# Shaping a minibinder for ubiquinone biosynthesis O-methyltransferase

The target is ubiquinone biosynthesis O-methyltransferase: MKTDVKSHYENHLSNYYSWISGGFDPRAEENQKFFEKHKIKPETSKVAIDLGAGSGFQSIPLARSGFKVIAVDFSKKLLNELKSKSKNLNVEILENDILNFNSYSNRNPELIVCMGDTLTHLGTLKSVSDLIKNCYNELSENGRLVLTFRDLTKELQGEERFIPVRSEDDRIFICFLEYHIEYVKVFDIVYEKENRKWNQKISSYEKIKIPQETIKQYIKEAGFDIGFFVVKNGLITLIAKKPAYEGEK

The binder starts as: MTEEERALRLVLRYLYRMLGGKPEYDQRPGESDDEYFDRLLDRLLELMREEERRYGPGYHERRRRNR

The two are predicted to dock like this:
Amino acid sequence: MKTDVKSHYENHLSNYYSWISGGFDPRAEENQKFFEKHKIKPETSKVAIDLGAGSGFQSIPLARSGFKVIAVDFSKKLLNELKSKSKNLNVEILENDILNFNSYSNRNPELIVCMGDTLTHLGTLKSVSDLIKNCYNELSENGRLVLTFRDLTKELQGEERFIPVRSEDDRIFICFLEYHIEYVKVFDIVYEKENRKWNQKISSYEKIKIPQETIKQYIKEAGFDIGFFVVKNGLITLIAKKPAYEGEK
Amino acid sequence: MTEEERALRLVLRYLYRMLGGKPEYDQRPGESDDEYFDRLLDRLLELMREEERRYGPGYHERRRRNR
Repeated sequence: MKTDVKSHYENHLSNYYSWISGGFDPRAEENQKFFEKHKIKPETSKVAIDLGAGSGFQSIPLARSGFKVIAVDFSKKLLNELKSKSKNLNVEILENDILNFNSYSNRNPELIVCMGDTLTHLGTLKSVSDLIKNCYNELSENGRLVLTFRDLTKELQGEERFIPVRSEDDRIFICFLEYHIEYVKVFDIVYEKENRKWNQKISSYEKIKIPQETIKQYIKEAGFDIGFFVVKNGLITLIAKKPAYEGEK
Repeated sequence: MTEEERALRLVLRYLYRMLGGKPEYDQRPGESDDEYFDRLLDRLLELMREEERRYGPGYHERRRRNR
């Protein structure tokens, strides 16, 4: 089974990442507006950790708003793109698995984000729980954790599972979803036309299903208060706050 | 069956249905599987361009993100 997320991003998706996403700037601007809407700005330590930073859809707008950003991702290729975009920004790049907690410990962050559906790539619900506990331990008092991920328990039916995502004159990207009890197998299929003939490149990986009540339970069990929770068009957005024990009232 | 072969079969079935399942999208007598596949992909590209012209750039990416 080709389910290794790192292998998929390095061997298949990284060649097409920006194209498939519809370009970097629109996606980064969406995140900037999201942070502004929720008043996410540097206030105390001014340190933010971006878990699953990729090419910088979160890191870049966070750094521009004044955070020192610690960007963690396992993809060297995506991090090289981030490095080139962040030359004049306060971004520290760490090439590591976000489950290697010691690689980004003791930074006193006031903000940790794990966005762009990174959470469903973690392989097991145990890893999701462990990540959340680590985020709690690392955050300063009154610090915030931002999670965005798809609610994969709501299954598309029939032909809806085939999603034409992007096209150019000679390229088509199609996503196909194969549903299983605890995960979704995602097929990323790129067609490229050469000499009037279409060639297929395919890769697959798994995304785990994280039920809404499960993520809420993990957040509360770690010690967070949930400050914002919305499900819109299949995307879960959660903002949690680490309470200050002396100021709990 | 290889993962590639399985995916190809699924894509062909999807393309046919997405294009409306019309007789014009049936495989023609004498048309090889490769020729048929190319013809359906050419038509899909045309449809995606038409939808992007109608609903603006980024239409398909927005639909995927909403799913």

All structures and binding changes described here are computational predictions, not experimental observations.

## Polar contacts and the patch around target Pro164

Does serine in place of binder Asp42 make the predicted association less stable? Yes, far less stable, so the parent sequence, the best design so far, stays unchanged. On the binder's second helix, Asp42 forms a salt bridge with target Lys193 and a hydrogen bond with target Trp198. Short, neutral serine probably cannot replace these links, though this variant's placement is too uncertain to tell.

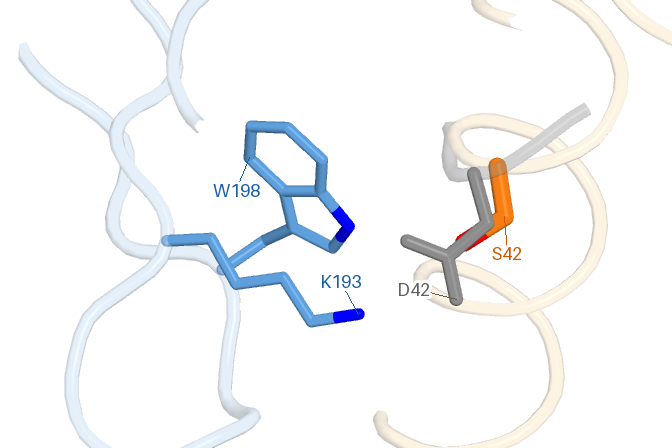
Serine (orange) replaces binder Asp42 (gray) beside target Lys193 and Trp198 (blue). Here and below, any dashes link polar atoms that lie close in one sampled model; the text goes by what most predictions agree on, which may be fewer bonds.

Would phenylalanine in place of binder Leu44 be a gain or a loss for predicted binding? A gain, and the mutation joins the parent sequence. This second-helix leucine rests against target Ile172, whereas phenylalanine reaches target Pro164. Aromatic rings often sit well against proline, which may explain the benefit.

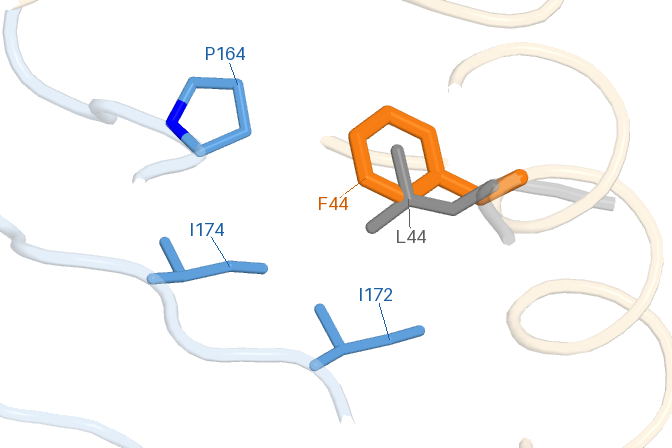
Phenylalanine replaces binder Leu44 near target Pro164, Ile172 and Ile174.

Up, down, or flat: where does modelled binding go with threonine in place of binder Arg6? Sharply down, so arginine stays. From the first helix, Arg6 pairs with target Glu178, while threonine finds no lasting partner. Some packing by the binder's tail also disappears. The salt bridge apparently outweighs any repulsion from nearby target Lys185.

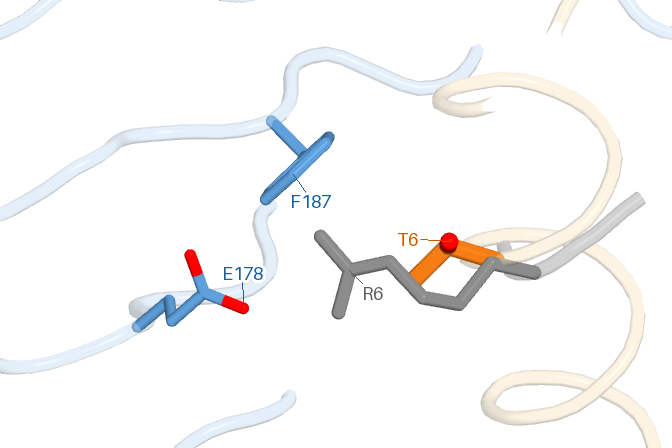
Threonine replaces binder Arg6 near target Glu178 and Phe187.

If the binder carried arginine in place of Leu45, would the modelled complex be more or less stable? Less stable, and the mutation is dropped. On the second helix, leucine lies against target Asp169, Ile172 and Trp198. Arginine adds hydrogen bonds to target Ser167 and the Glu168 backbone, plus a salt bridge to Asp169, but leaves Trp198. The new polar links seem not to repay the lost hydrophobic packing.

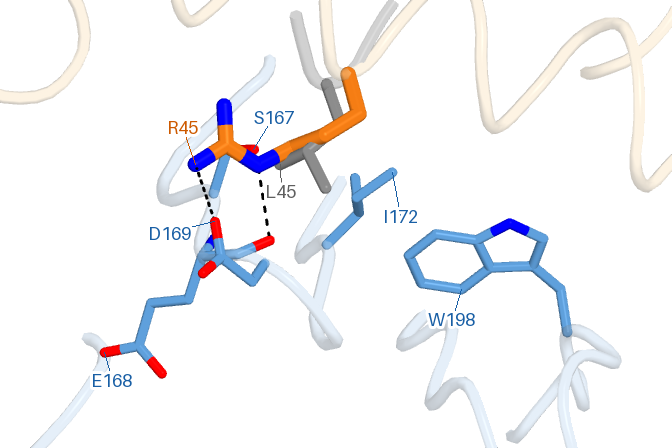
Arginine replaces binder Leu45 among target Ser167, Glu168, Asp169, Ile172 and Trp198.

Does alanine in place of binder Arg64 make the computed association less stable? No, it becomes more stable, and alanine is carried forward. This third-helix position gives up target Ile163 but still touches target Val165, while binder Arg49 and Glu61 gain hydrogen bonds to the target backbone at Asp169 and Val165, respectively. A smaller side chain may let the helix settle more comfortably.

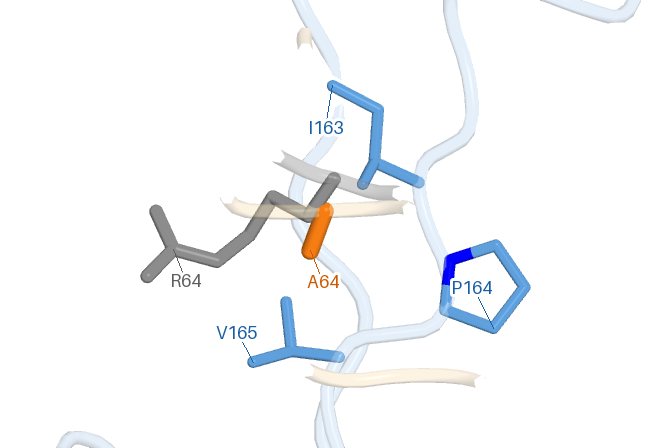
Alanine replaces binder Arg64 beside target Ile163, Pro164 and Val165.

## Around target Trp198 and Tyr191

Would methionine in place of binder Asp38 be a gain or a loss for predicted binding? A loss, so aspartate remains. From the second helix, Asp38 both touches target Trp198 and hydrogen-bonds to its backbone. Methionine extends the packing to target Lys197 but lacks that bond, a likely source of the penalty.

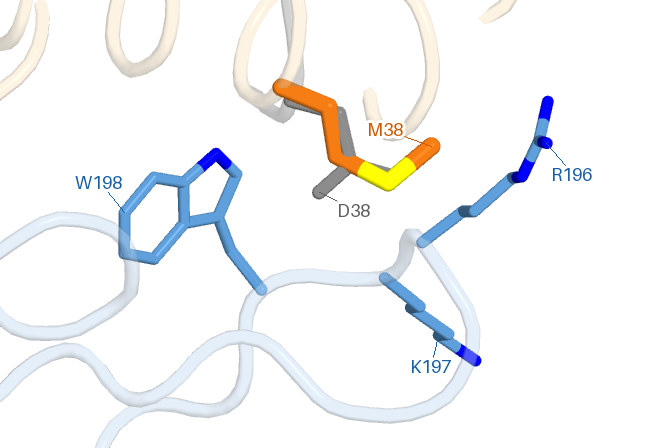
Methionine replaces binder Asp38 near target Arg196, Lys197 and Trp198.

Is computed binding up, down, or flat with tryptophan in place of binder Asp38? Flat, and the parent sequence stands. Like methionine, tryptophan lies against target Lys197 and Trp198, but it also hydrogen-bonds to the Trp198 backbone. Together, these steps suggest that such a bond matters more here than negative charge.

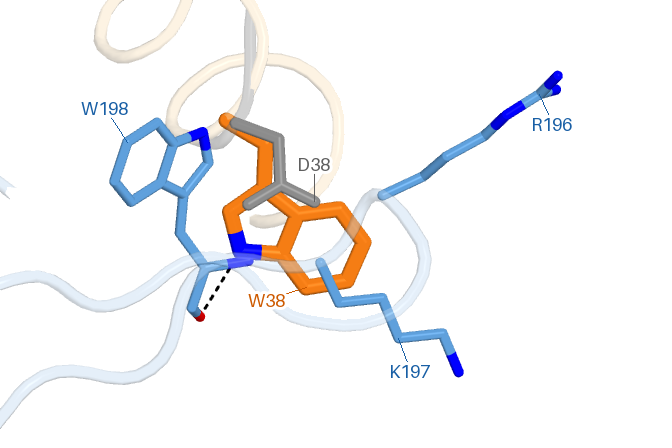
Tryptophan replaces binder Asp38 near target Arg196, Lys197 and Trp198.

If the binder had isoleucine in place of Phe37, would the predicted complex be more or less stable? About equally stable, so phenylalanine is retained. Its ring leans from the second helix onto target Tyr191, whereas isoleucine makes no consistent target contact. That aromatic pairing therefore appears dispensable.

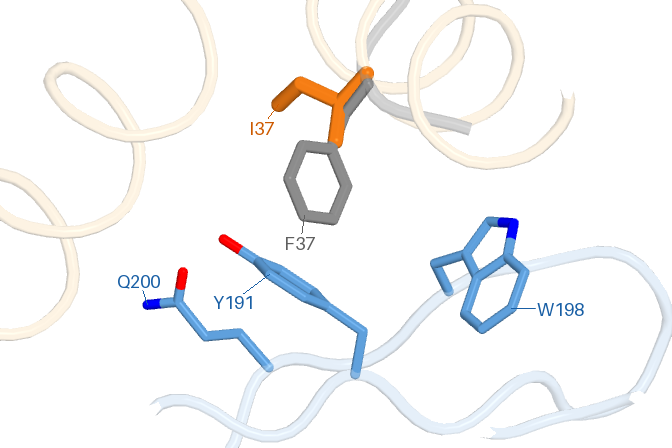
Isoleucine replaces binder Phe37 near target Tyr191, Trp198 and Gln200.

## Target Asn233 and Glu159

Does histidine in place of binder Asn66 make the modelled association less stable? No, stability is about the same, and the mutation is not adopted. At the end of the third helix, either side chain touches and hydrogen-bonds to target Asn233, so histidine seems to fill the same polar role.

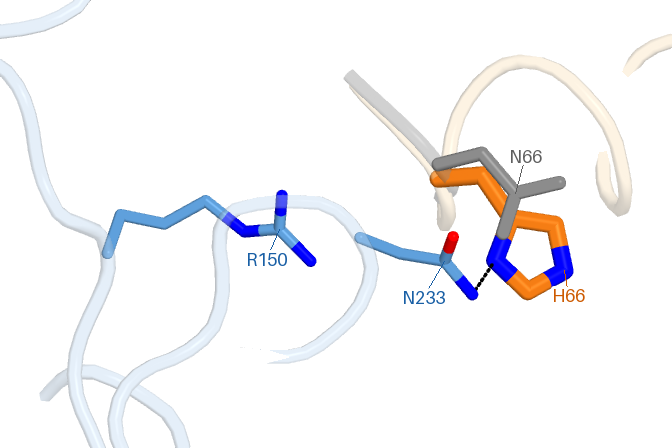
Histidine replaces binder Asn66 beside target Arg150 and Asn233.

Would histidine in place of binder Arg17 be a gain or a loss for expected binding? Neither one, so arginine stays on the first helix. Histidine keeps contact with target Glu159 but loses the salt bridge. Compared with the charge pair at binder Arg6, this one seems to contribute little.

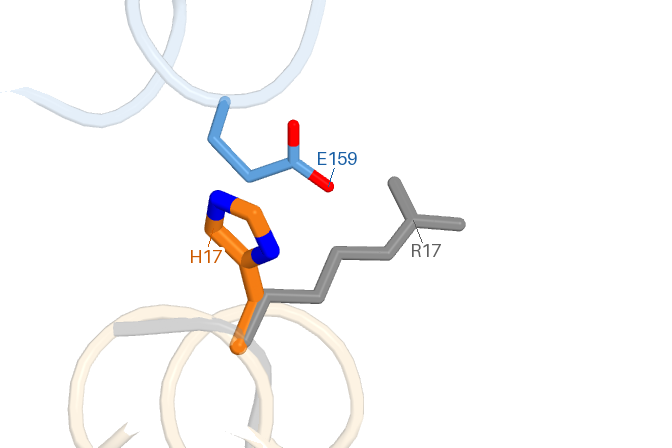
Histidine replaces binder Arg17 next to target Glu159.

## The nonpolar face of the target's strands

Up, down, or flat: how does predicted binding respond to leucine in place of binder Phe37? Flat, leaving the parent sequence as it is. Leucine preserves the contact with target Tyr191 that isoleucine loses, yet both fare much like phenylalanine, again suggesting a tolerant position.

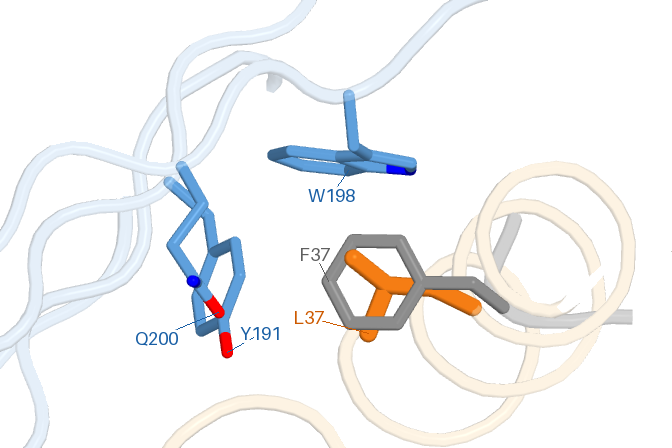
Leucine replaces binder Phe37 near target Tyr191, Trp198 and Gln200.

If isoleucine went into the binder in place of Phe44, would the computed complex be more or less stable? Less stable, so phenylalanine holds its place. In the current parent sequence, the ring spans target Pro164 and Ile172, while isoleucine only grazes Ile172. Binder Glu4 and Arg49 also lose hydrogen bonds. With leucine and isoleucine both behind, the ring's reach and flat face probably matter.

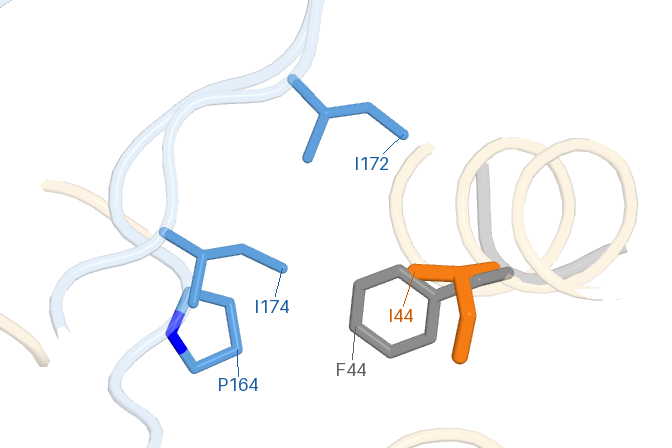
Isoleucine replaces binder Phe44 near target Pro164, Ile172 and Ile174.

Does proline in place of binder Leu10 make the predicted association less stable? No, it is about as stable, and leucine is kept. Leucine meets target Phe162 and Phe176, and proline retains only Phe162, which binder Val11 now touches too. That may compensate, although proline usually strains a helix and the contacts do not explain why the first helix tolerates it.

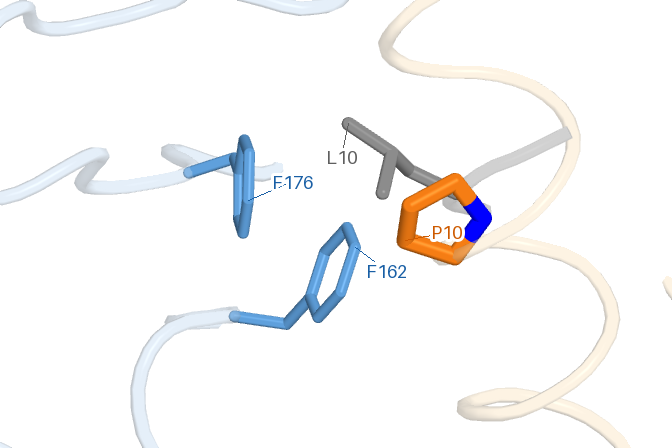
Proline replaces binder Leu10 beside target Phe162 and Phe176.

## Along the binder's third helix

Would serine in place of binder Glu61 be a gain or a loss for modelled binding? Neither, so glutamate remains. Serine gives up the packing and salt bridge with target Arg166, but keeps the backbone-to-backbone hydrogen bond with target Val165 and bonds to that backbone through its hydroxyl as well. The exchange may roughly balance.

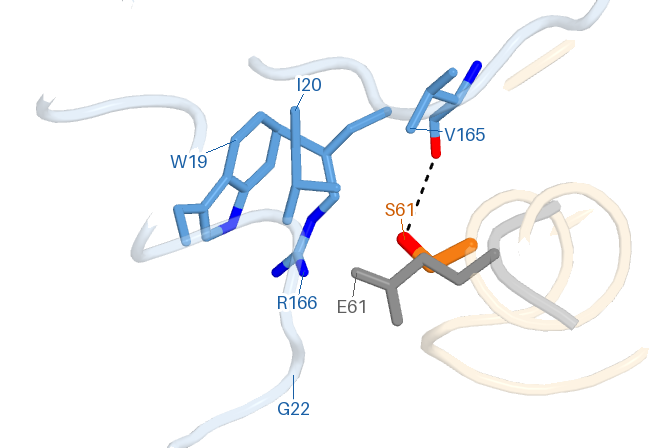
Serine replaces binder Glu61 near target Val165 and Arg166.

Does expected binding go up, go down, or stay flat with threonine in place of binder Asn66? It stays flat, and this step leaves the parent sequence unchanged. Threonine still touches target Asn233 but without the hydrogen bond, so the bond that asparagine and histidine make appears optional.

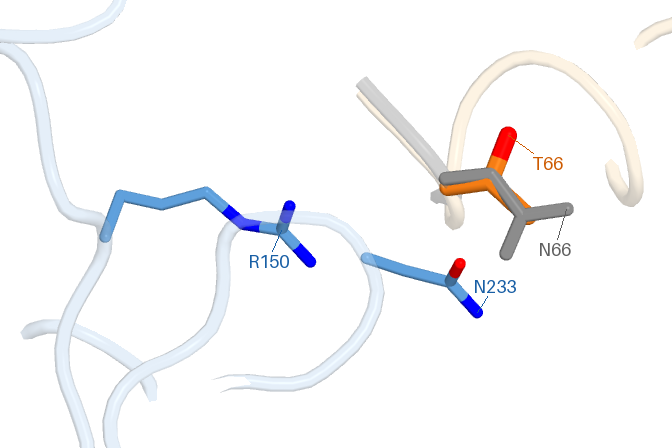
Threonine replaces binder Asn66 beside target Arg150 and Asn233.

## Around target Ile189 and Ile202

If the binder took valine in place of Ala7, would the predicted complex be more or less stable? More stable, and valine enters the parent sequence. On the first helix, alanine only brushes target Ile189, Gln200 and Ile202. Valine nestles against target Phe187, Ile189 and Ile202, its extra methyl groups probably filling hydrophobic space that alanine leaves open.

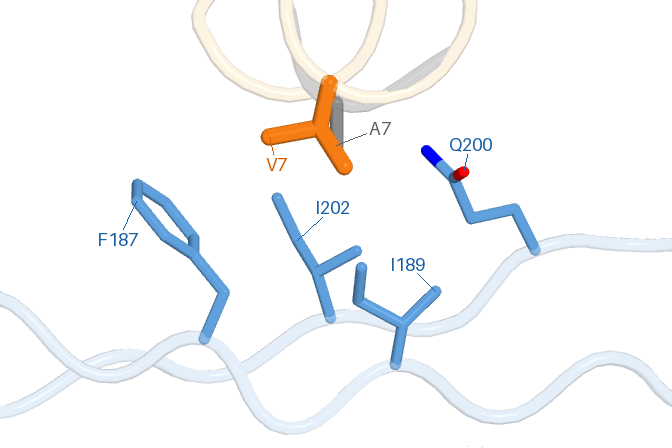
Valine replaces binder Ala7 among target Phe187, Ile189, Gln200 and Ile202.

## The interface as a whole

The best design combines Val7, Phe44 and Ala64. Its interface is confidently modelled, and its predicted binding ranks far above that of the starting binder.

Its sequence is: MTEEERVLRLVLRYLYRMLGGKPEYDQRPGESDDEYFDRLLDRFLELMREEERRYGPGYHERRARNR

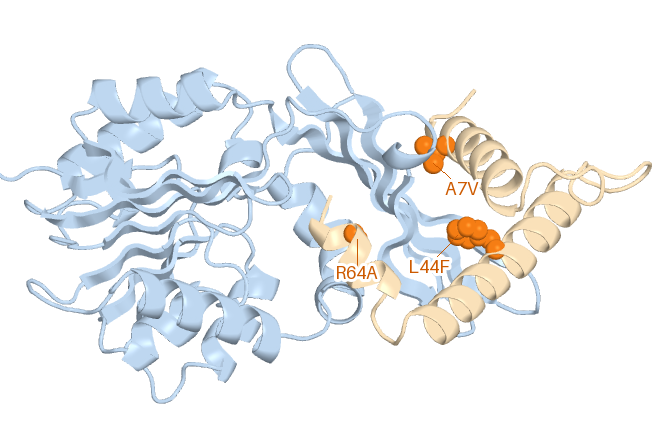
The whole complex shows the target in pale blue and the binder in pale orange, with side chains that differ from the start as orange spheres.

The predictions favor a binder that fits nonpolar side chains to the target's strands: valine at position 7 against target Phe187, Ile189 and Ile202, phenylalanine at 44 against target Pro164, leucine at 45 against target Ile172 and Trp198, and a small alanine at 64 beside target Val165. They strongly favor keeping binder Arg6 opposite target Glu178 and binder Asp42 opposite target Lys193. At binder position 38, they prefer a side chain that can hydrogen-bond to the backbone of target Trp198.

Binder positions 10, 17, 37, 61 and 66 accept the substitutions tried with little predicted change. The choices to avoid, by these predictions, are short neutral residues at 6 and 42, methionine at 38, smaller aliphatic side chains at 44, and arginine at 45 or 64.